Substitutions in a minibinder for the flagellar secretion chaperone FliS

The target was the flagellar secretion chaperone FliS from Burkholderiales.

Target sequence: MTDKPLRHPPVTRSSKMYTSPTQRSVNAYTRQAMATRVAAATPHELIGMLFEGLQQSLLSAKGAIERGDIPAKGAAIGKAVRILDEGLRAALDPQGGELTENLRGLYDYCLRRLTEANLRNDAAIIDEVRGLLEPIADAWNQIRPQ

Starting binder sequence: SNEDLEEEIEAYKEALEELIEKRKELEEELEEKKEEGDKKKAKFLRELIVIYSLLIDIVEDKYEELVEELEENQ

Backbone model:
């Protein structure tokens, strides 16, 4: 049994393989598939779910900025900051190598940019952060442990 | 369709319940490791509990979004 924090692997670029079942077939299994996913979640899958939640929070923040909804913007950016700082950044191995320290620096930068986006109501900063984090999330999902 | 949406809502509700139960199990294990003086394991459990708490919030937000969508289809 390991007692180490969850770890982030190196970044690589790749596309996902994805076959969409018919809409009826997918929805017929949604109730069982989601509960099973949570019940069987590995440390790798937990981090993947955090990336998914972070992406949704950033999209919500962008939408709120674009429609001028300040309370919704604050809530969405706050959630994104929590996921990034408390989930992803905190999960980096303190004794990780140069690549781990590069990820830490990137996450620190993104946190500062999100604070700026909140202060300035600047959706372009949200897009910048999404562009920086998307390759990381994609690489994470591609290197699924066997 | 509203039938498909209702099925998805139920799936998220079940996932939320499972996440909450897993967090409760981790919280109980954390208290055991603290009493044993196992600081390294306790630190790991605290970090994992934070991750589950974030996931609970994420899943709950999605659940509420789906419920609102169903209500708008009325």
């Amino acid at each position: 049994m390991t007692d180490k924090p969850l770890r982030h692997p190196p970044v690589t670029r790749s596309s996902k393989m994805y076959t969409s079942p018919t809409q009826r077939s997918v929805n017929a299994y949604t109730r069982q598939a989601m509960a099973t996913r949570v019940a069987a979640a590995t440390p790798h899958e937990l981090i993947g779910m955090l990336f998914e939640g972070l992406q949704q929070s950033l999209l919500s923040a962008k939408g709120a900025i674009e429609r001028g909804d300040i309370p919704a913007k604050g809530a969405a950016i706050g959630k994104a900051v929590r996921i990034l700082d408390e989930g992803l950044r905190a999960a980096l191995d303190p004794q990780g190598g140069e690549l781990t320290e590069n990820l830490r620096g990137l996450y620190d930068y993104c946190l500062r940019r999100l604070t700026e986006a909140n202060l300035r109501n600047d959706a372009a900063i949200i897009d910048e952060v999404r562009g920086l984090l998307e390759p990381i999330a994609d690489a994470w999902n591609q290197i699924r442990p066997q | 369709s509203n039938e498909d949406l209702e099925e998805e809502i139920e799936a998220y509700k079940e996932a939320l319940e499972e996440l909450i139960e897993k967090r409760k199990e981790l919280e109980e294990e954390l208290e055991e490791k603290k009493e044993e003086g196992d600081k390294k394991k306790a630190k790991f459990l605290r970090e994992l509990i934070v991750i589950y708490s974030l996931l609970i919030d994420i899943v709950e937000d999605k659940y509420e979004e789906l419920v609102e969508e169903l209500e708008e289809n009325q």

Every structure and outcome below reflects a model's prediction, and none was measured in a laboratory.

1. K40R left predicted affinity about where it was, and the starting design remained the baseline. Neither lysine nor arginine at this position in the binder's second helix held a steady contact with the target, so the exchange of one positive side chain for another had little to act on.

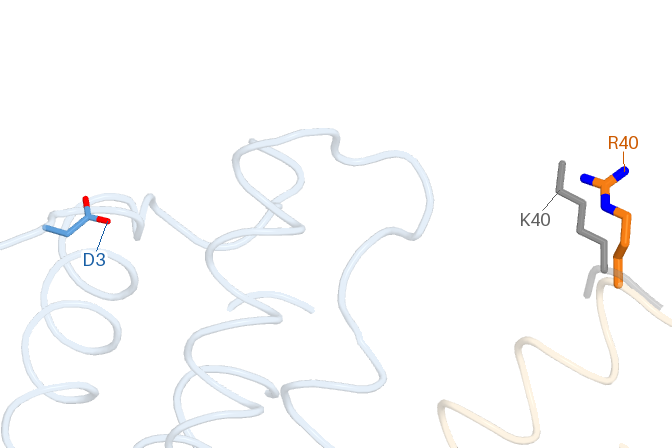
K40R near target Asp3, with the old side chain in gray, the new one in orange and the target in blue. The close-ups each come from a single predicted structure, whose polar contacts are dashed; some don't hold up in repeat predictions, and the text doesn't count them.

2. With L19K, the design was far less likely to bind, by the model, and the substitution was dropped. Leu19, in the binder's first helix, had rested against target Val38, whereas the lysine variant could not be placed reliably. A charged group was probably too costly to hold against this nonpolar surface.

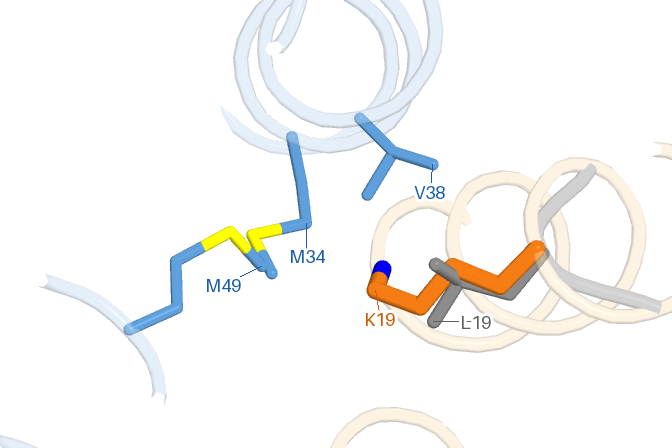
L19K, with the variant laid onto the earlier design's pose, beside target Met34, Val38 and Met49.

3. D4E came out level with the baseline in the prediction and was not kept. Asp4, near the start of the binder's first helix, had formed a hydrogen bond with target Asn27. The longer glutamate found no lasting partner, which suggested that the bond had contributed little.

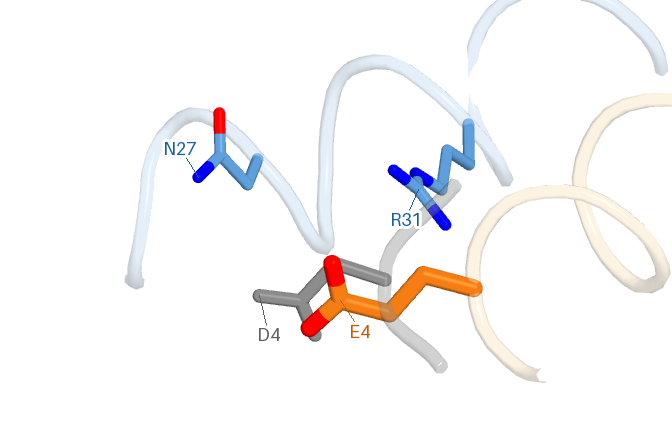
D4E with target Asn27 and Arg31.

4. V50P sharply decreased predicted affinity, so valine stayed. Binder Val50 had lain against target Glu86, and the proline variant had no dependable bound arrangement. Proline lacks the backbone amide hydrogen that a helix uses for hydrogen bonding, so the damage may have extended beyond the local contact to the shape of the second helix.

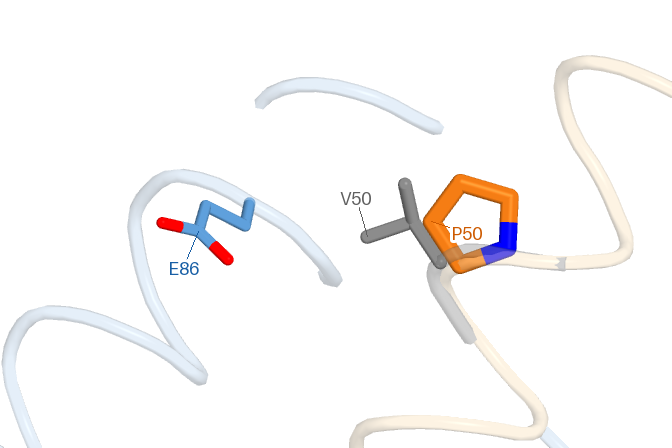
V50P beside target Glu86.

5. K22R made no appreciable difference in silico, and the baseline stood. Lys22, in the binder's first helix, had leaned on target Ala39 and donated a hydrogen bond to its backbone. Arginine preserved the charge but sustained neither interaction, so these contacts appeared to be dispensable.

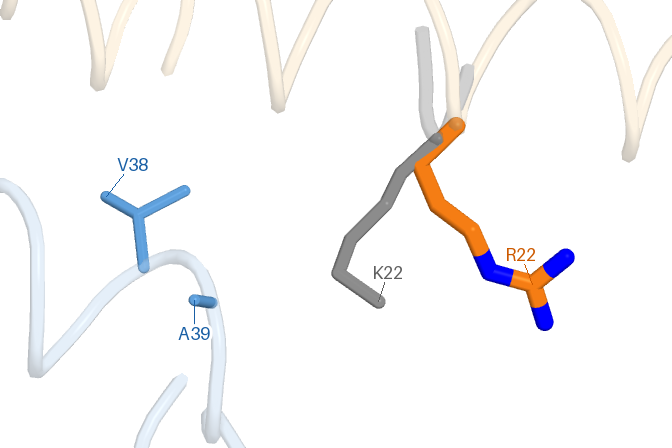
K22R with target Val38 and Ala39.

6. After E7D, the design was about as likely to bind as before, by the model, and glutamate was retained. Binder Glu7 had only grazed target Asn27, Ala28 and Arg31. The shorter aspartate made no regular contact and the binder shifted on the target, but there had apparently been little to lose.

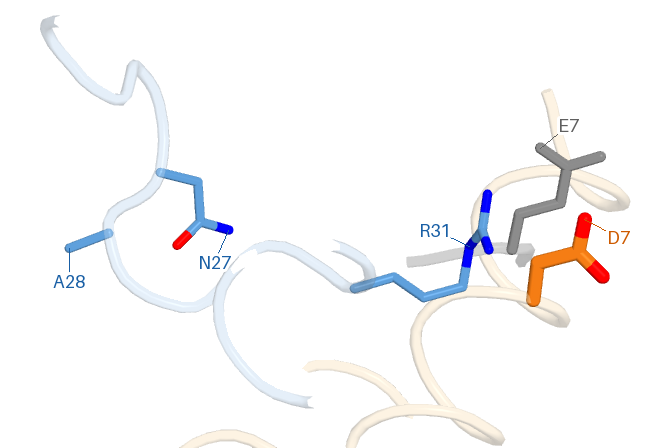
E7D with target Asn27, Ala28 and Arg31.

7. E47Q increased predicted affinity and became part of the baseline. Glu47, in the binder's second helix, had made no persistent contact, whereas Gln47 formed a hydrogen bond to the backbone of target Glu86 and packed against target Ala90. An amide can donate a hydrogen bond to a backbone carbonyl, which a charged carboxylate cannot. Removing a negative charge near that acidic target residue may also have helped.

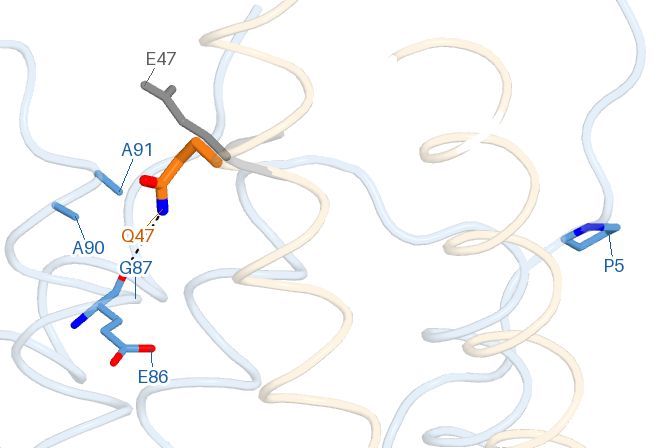
E47Q with target Pro5, Glu86, Gly87, Ala90 and Ala91.

8. E8D performed on a par with the new baseline in silico and was set aside. Binder Glu8 had lacked a steady partner, while Asp8, in a shifted pose, lay against target Arg31 and formed a salt bridge with it. Ion pairs often repay little more than the cost of taking their charges out of water, which may explain why this one brought no gain.

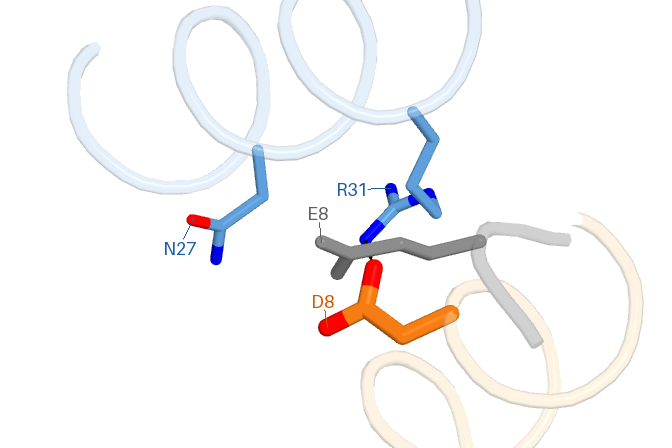
E8D with target Asn27 and Arg31.

9. The L54F variant fell far behind in the prediction and was discarded. Leu54, in the binder's second helix, had nestled among target Leu50, Arg82, Ile83 and Glu86. With phenylalanine, the model found no convincing placement for the binder. The ring was still hydrophobic, but probably too large and rigid for the space that leucine filled.

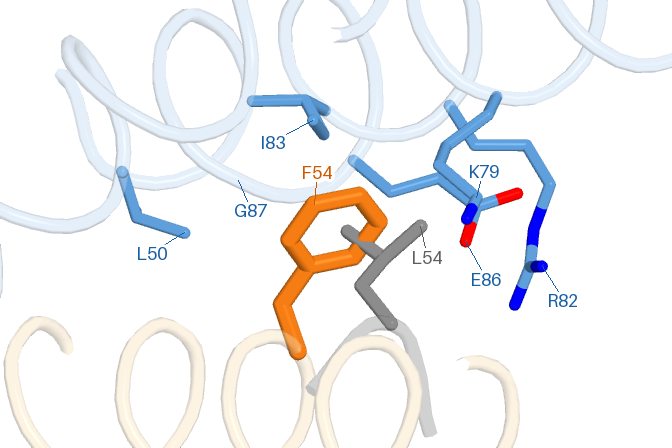
L54F among target Leu50, Lys79, Arg82, Ile83, Glu86 and Gly87.

10. E18I outperformed the baseline in silico by a wide margin and was carried forward with E47Q. Glu18, in the binder's first helix, had lain against target Val38 and Ala39. Isoleucine kept those contacts and reached target Ala35 as well. These nonpolar side chains offer a carboxylate no compensation for lost water, so a branched hydrocarbon was plausibly a much better match.

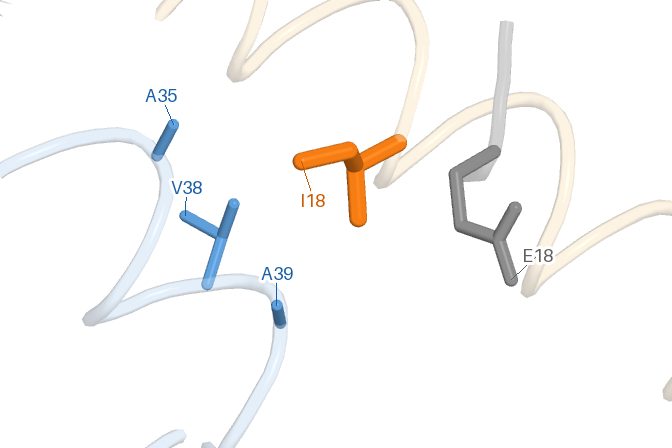
E18I with target Ala35, Val38 and Ala39.

11. Predicted affinity decreased steeply with L54K, and leucine was again retained. The packing of binder Leu54 against target Leu50, Arg82, Ile83 and Glu86 gave way to an uncertain pose. Although target Glu86 was a possible partner, lysine probably brought its charge too close to the nonpolar residues and the arginine. Together with step 9, this suggested a site selective for both shape and hydrophobicity.

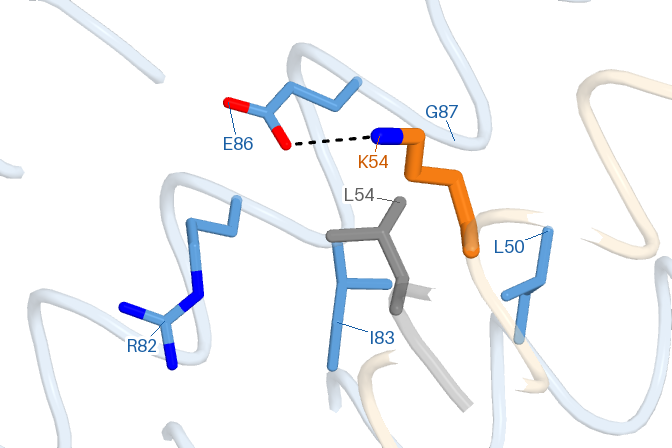
L54K among target Leu50, Arg82, Ile83, Glu86 and Gly87.

12. E7D, now made on the baseline carrying E18I/E47Q, again left predicted affinity essentially unchanged and was not adopted. Here binder Glu7 had no stable contact, while Asp7 touched target Asn27 and hydrogen-bonded to it as the pose moved. The same substitution had thus lost faint contacts in step 6 and gained a bond here, with no evident consequence either time.

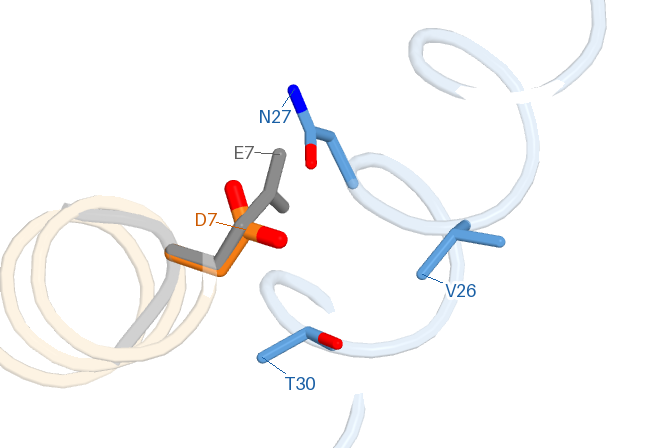
E7D, with the old binder laid onto the new pose, beside target Val26, Asn27 and Thr30.

13. E3Y came out neither ahead nor behind in the prediction, leaving the baseline as it was. Neither glutamate nor tyrosine at this position near the binder's amino terminus engaged the target consistently. An aromatic ring can bury considerable surface, but here it seemed to have nothing to settle against.

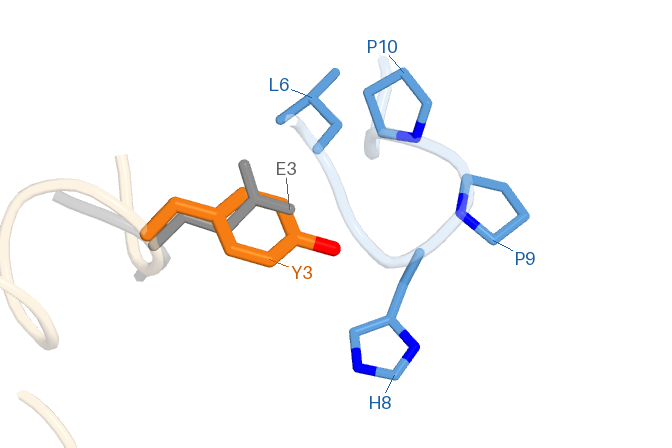
E3Y, with the old binder laid onto the new pose, near target Leu6, His8, Pro9 and Pro10.

14. E7A matched the baseline in silico and was not taken further. Binder Glu7 had no regular partner, and alanine only brushed target Gln32. Since the side chain could be shortened or stripped of its charge with little effect, this position appeared to play almost no part in recognition.

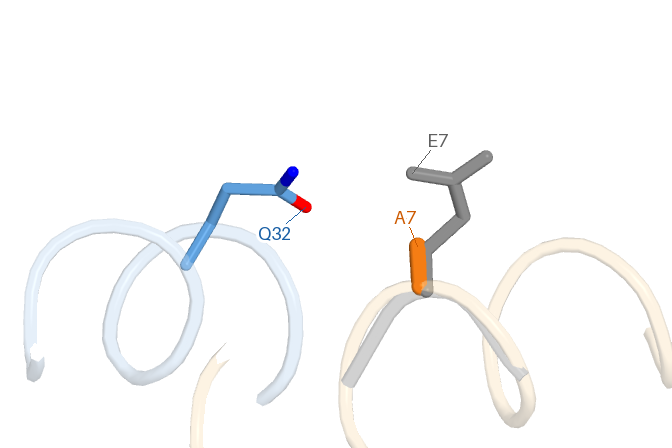
E7A, with the old binder laid onto the new pose, beside target Gln32.

15. L55F underperformed severely in silico and was rejected. Leu55, in the binder's second helix, had fitted against a hydrophobic patch formed by target Leu46, Met49 and Leu50. The phenylalanine variant yielded no trustworthy pose. As at neighboring position 54, the likely cause was an aromatic ring too bulky for a closely packed site.

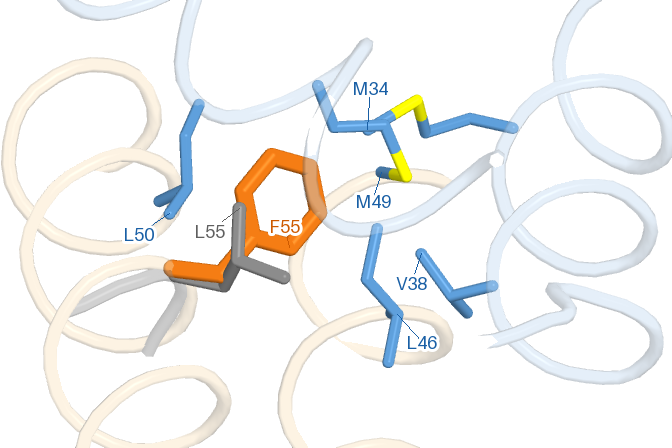
L55F, with the variant laid onto the earlier design's pose, among target Met34, Val38, Leu46, Met49 and Leu50.

16. Repeating D4E on the current baseline made the design no more or less likely to bind, by the model, and aspartate stayed. Binder Asp4 no longer had a steady contact by this stage, and glutamate merely skimmed target Arg24 and Ser25. As in step 3, the length of this acidic side chain seemed unimportant.

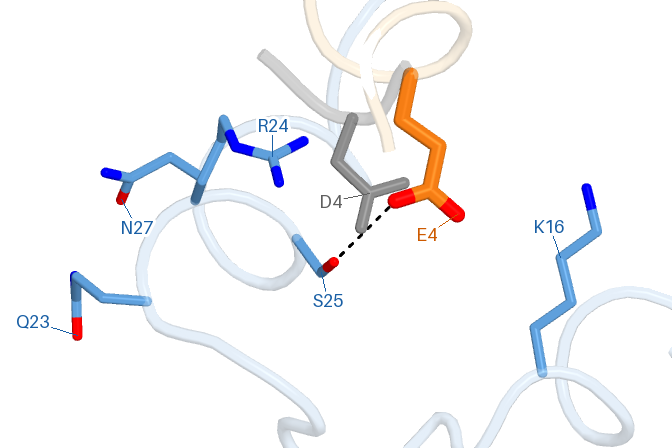
D4E with target Lys16, Gln23, Arg24, Ser25 and Asn27.

17. A11D came out ahead in the prediction and joined the baseline. Ala11, in the binder's first helix, had made only glancing contact with target Arg31, Met34 and Ala35. Aspartate packed against target Ala33 and Met34 and hydrogen-bonded to the backbone of Met34 and Ala35. These residues lay where a target loop entered a helix, so the carboxylate probably capped backbone amides left free in its first turn. The pose also shifted, and binder Ala15 traded contact with target Val38 for Ala35, which may have contributed.

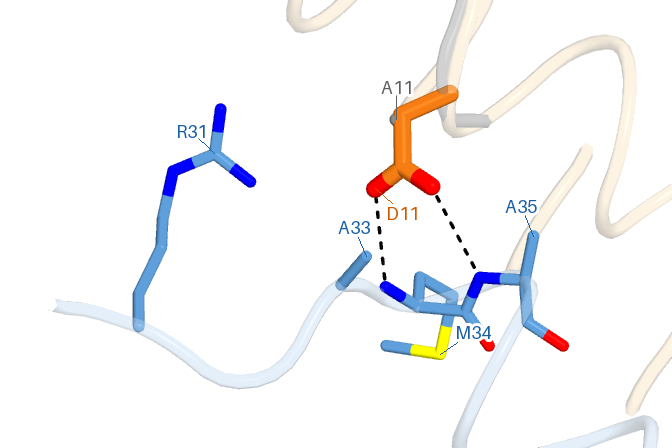
A11D, with the old binder laid onto the new pose, beside target Arg31, Ala33, Met34 and Ala35.

18. With I58L, predicted affinity held roughly steady, and isoleucine was kept. Ile58, in the binder's second helix, had contacted target Gly53, Lys79 and Ile83. In a shifted pose, leucine stayed against Gly53 and Ile83 but lost Lys79. The site seemed to tolerate different branching in a nonpolar side chain of the same size.

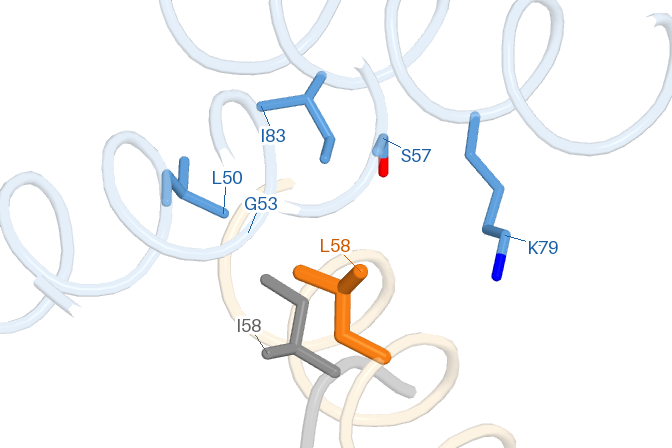
I58L with target Leu50, Gly53, Ser57, Lys79 and Ile83.

19. K43R ran about even with the baseline in the prediction and was not retained. Lysine and arginine at this position in the binder's second helix each made only slight contact with target Pro94. The pose moved, but the larger charged group found nothing further to engage.

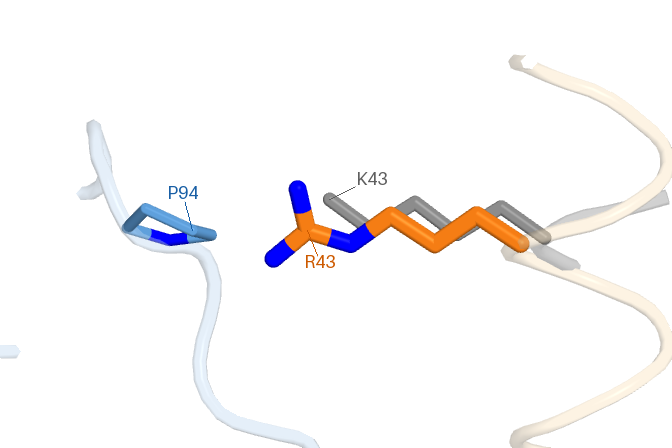
K43R beside target Pro94.

The best design overall was the baseline established in step 17, which carried A11D/E18I/E47Q. By the model, it was far more likely to bind than the starting design, and its interface was predicted with confidence.

Final binder sequence: SNEDLEEEIEDYKEALEILIEKRKELEEELEEKKEEGDKKKAKFLRQLIVIYSLLIDIVEDKYEELVEELEENQ

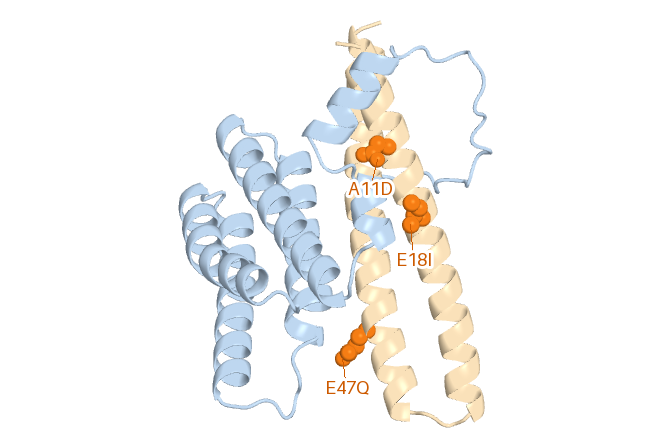
The whole final complex, with the target in pale blue, the binder in pale orange and the side chains of A11D/E18I/E47Q as orange spheres.

On the binder's first helix, the predictions favored nonpolar side chains facing target Met34, Ala35, Val38 and Ala39. Binder Ile18 gave the largest gain there, alongside Tyr12, Ala15 and Leu19. On the second helix, they favored leucine at positions 54 and 55, against the surface around target Leu46, Leu50 and Ile83, and either isoleucine or leucine at position 58.

The favored polar substitutions both reached the target's backbone when introduced: aspartate at binder position 11 and glutamine at 47. Gln47 was no longer among the steady contacts in the final complex, so its lasting role was less certain. Binder Asp57 and Asp61 formed salt bridges with target Arg82 and Lys79, respectively, in both the starting and final designs, but their importance was never tested.

The changes to avoid, according to the predictions, were lysine in place of binder Leu19 or Leu54, phenylalanine in place of Leu54 or Leu55, and proline at position 50 within the second helix. The substitutions tried at binder positions 3, 4, 7, 8, 22, 40 and 43 made little difference, even when a hydrogen bond or salt bridge appeared. Overall, the predictions favored closely fitting aliphatic side chains on the target's nonpolar surface, bordered by polar groups suited to its exposed backbone.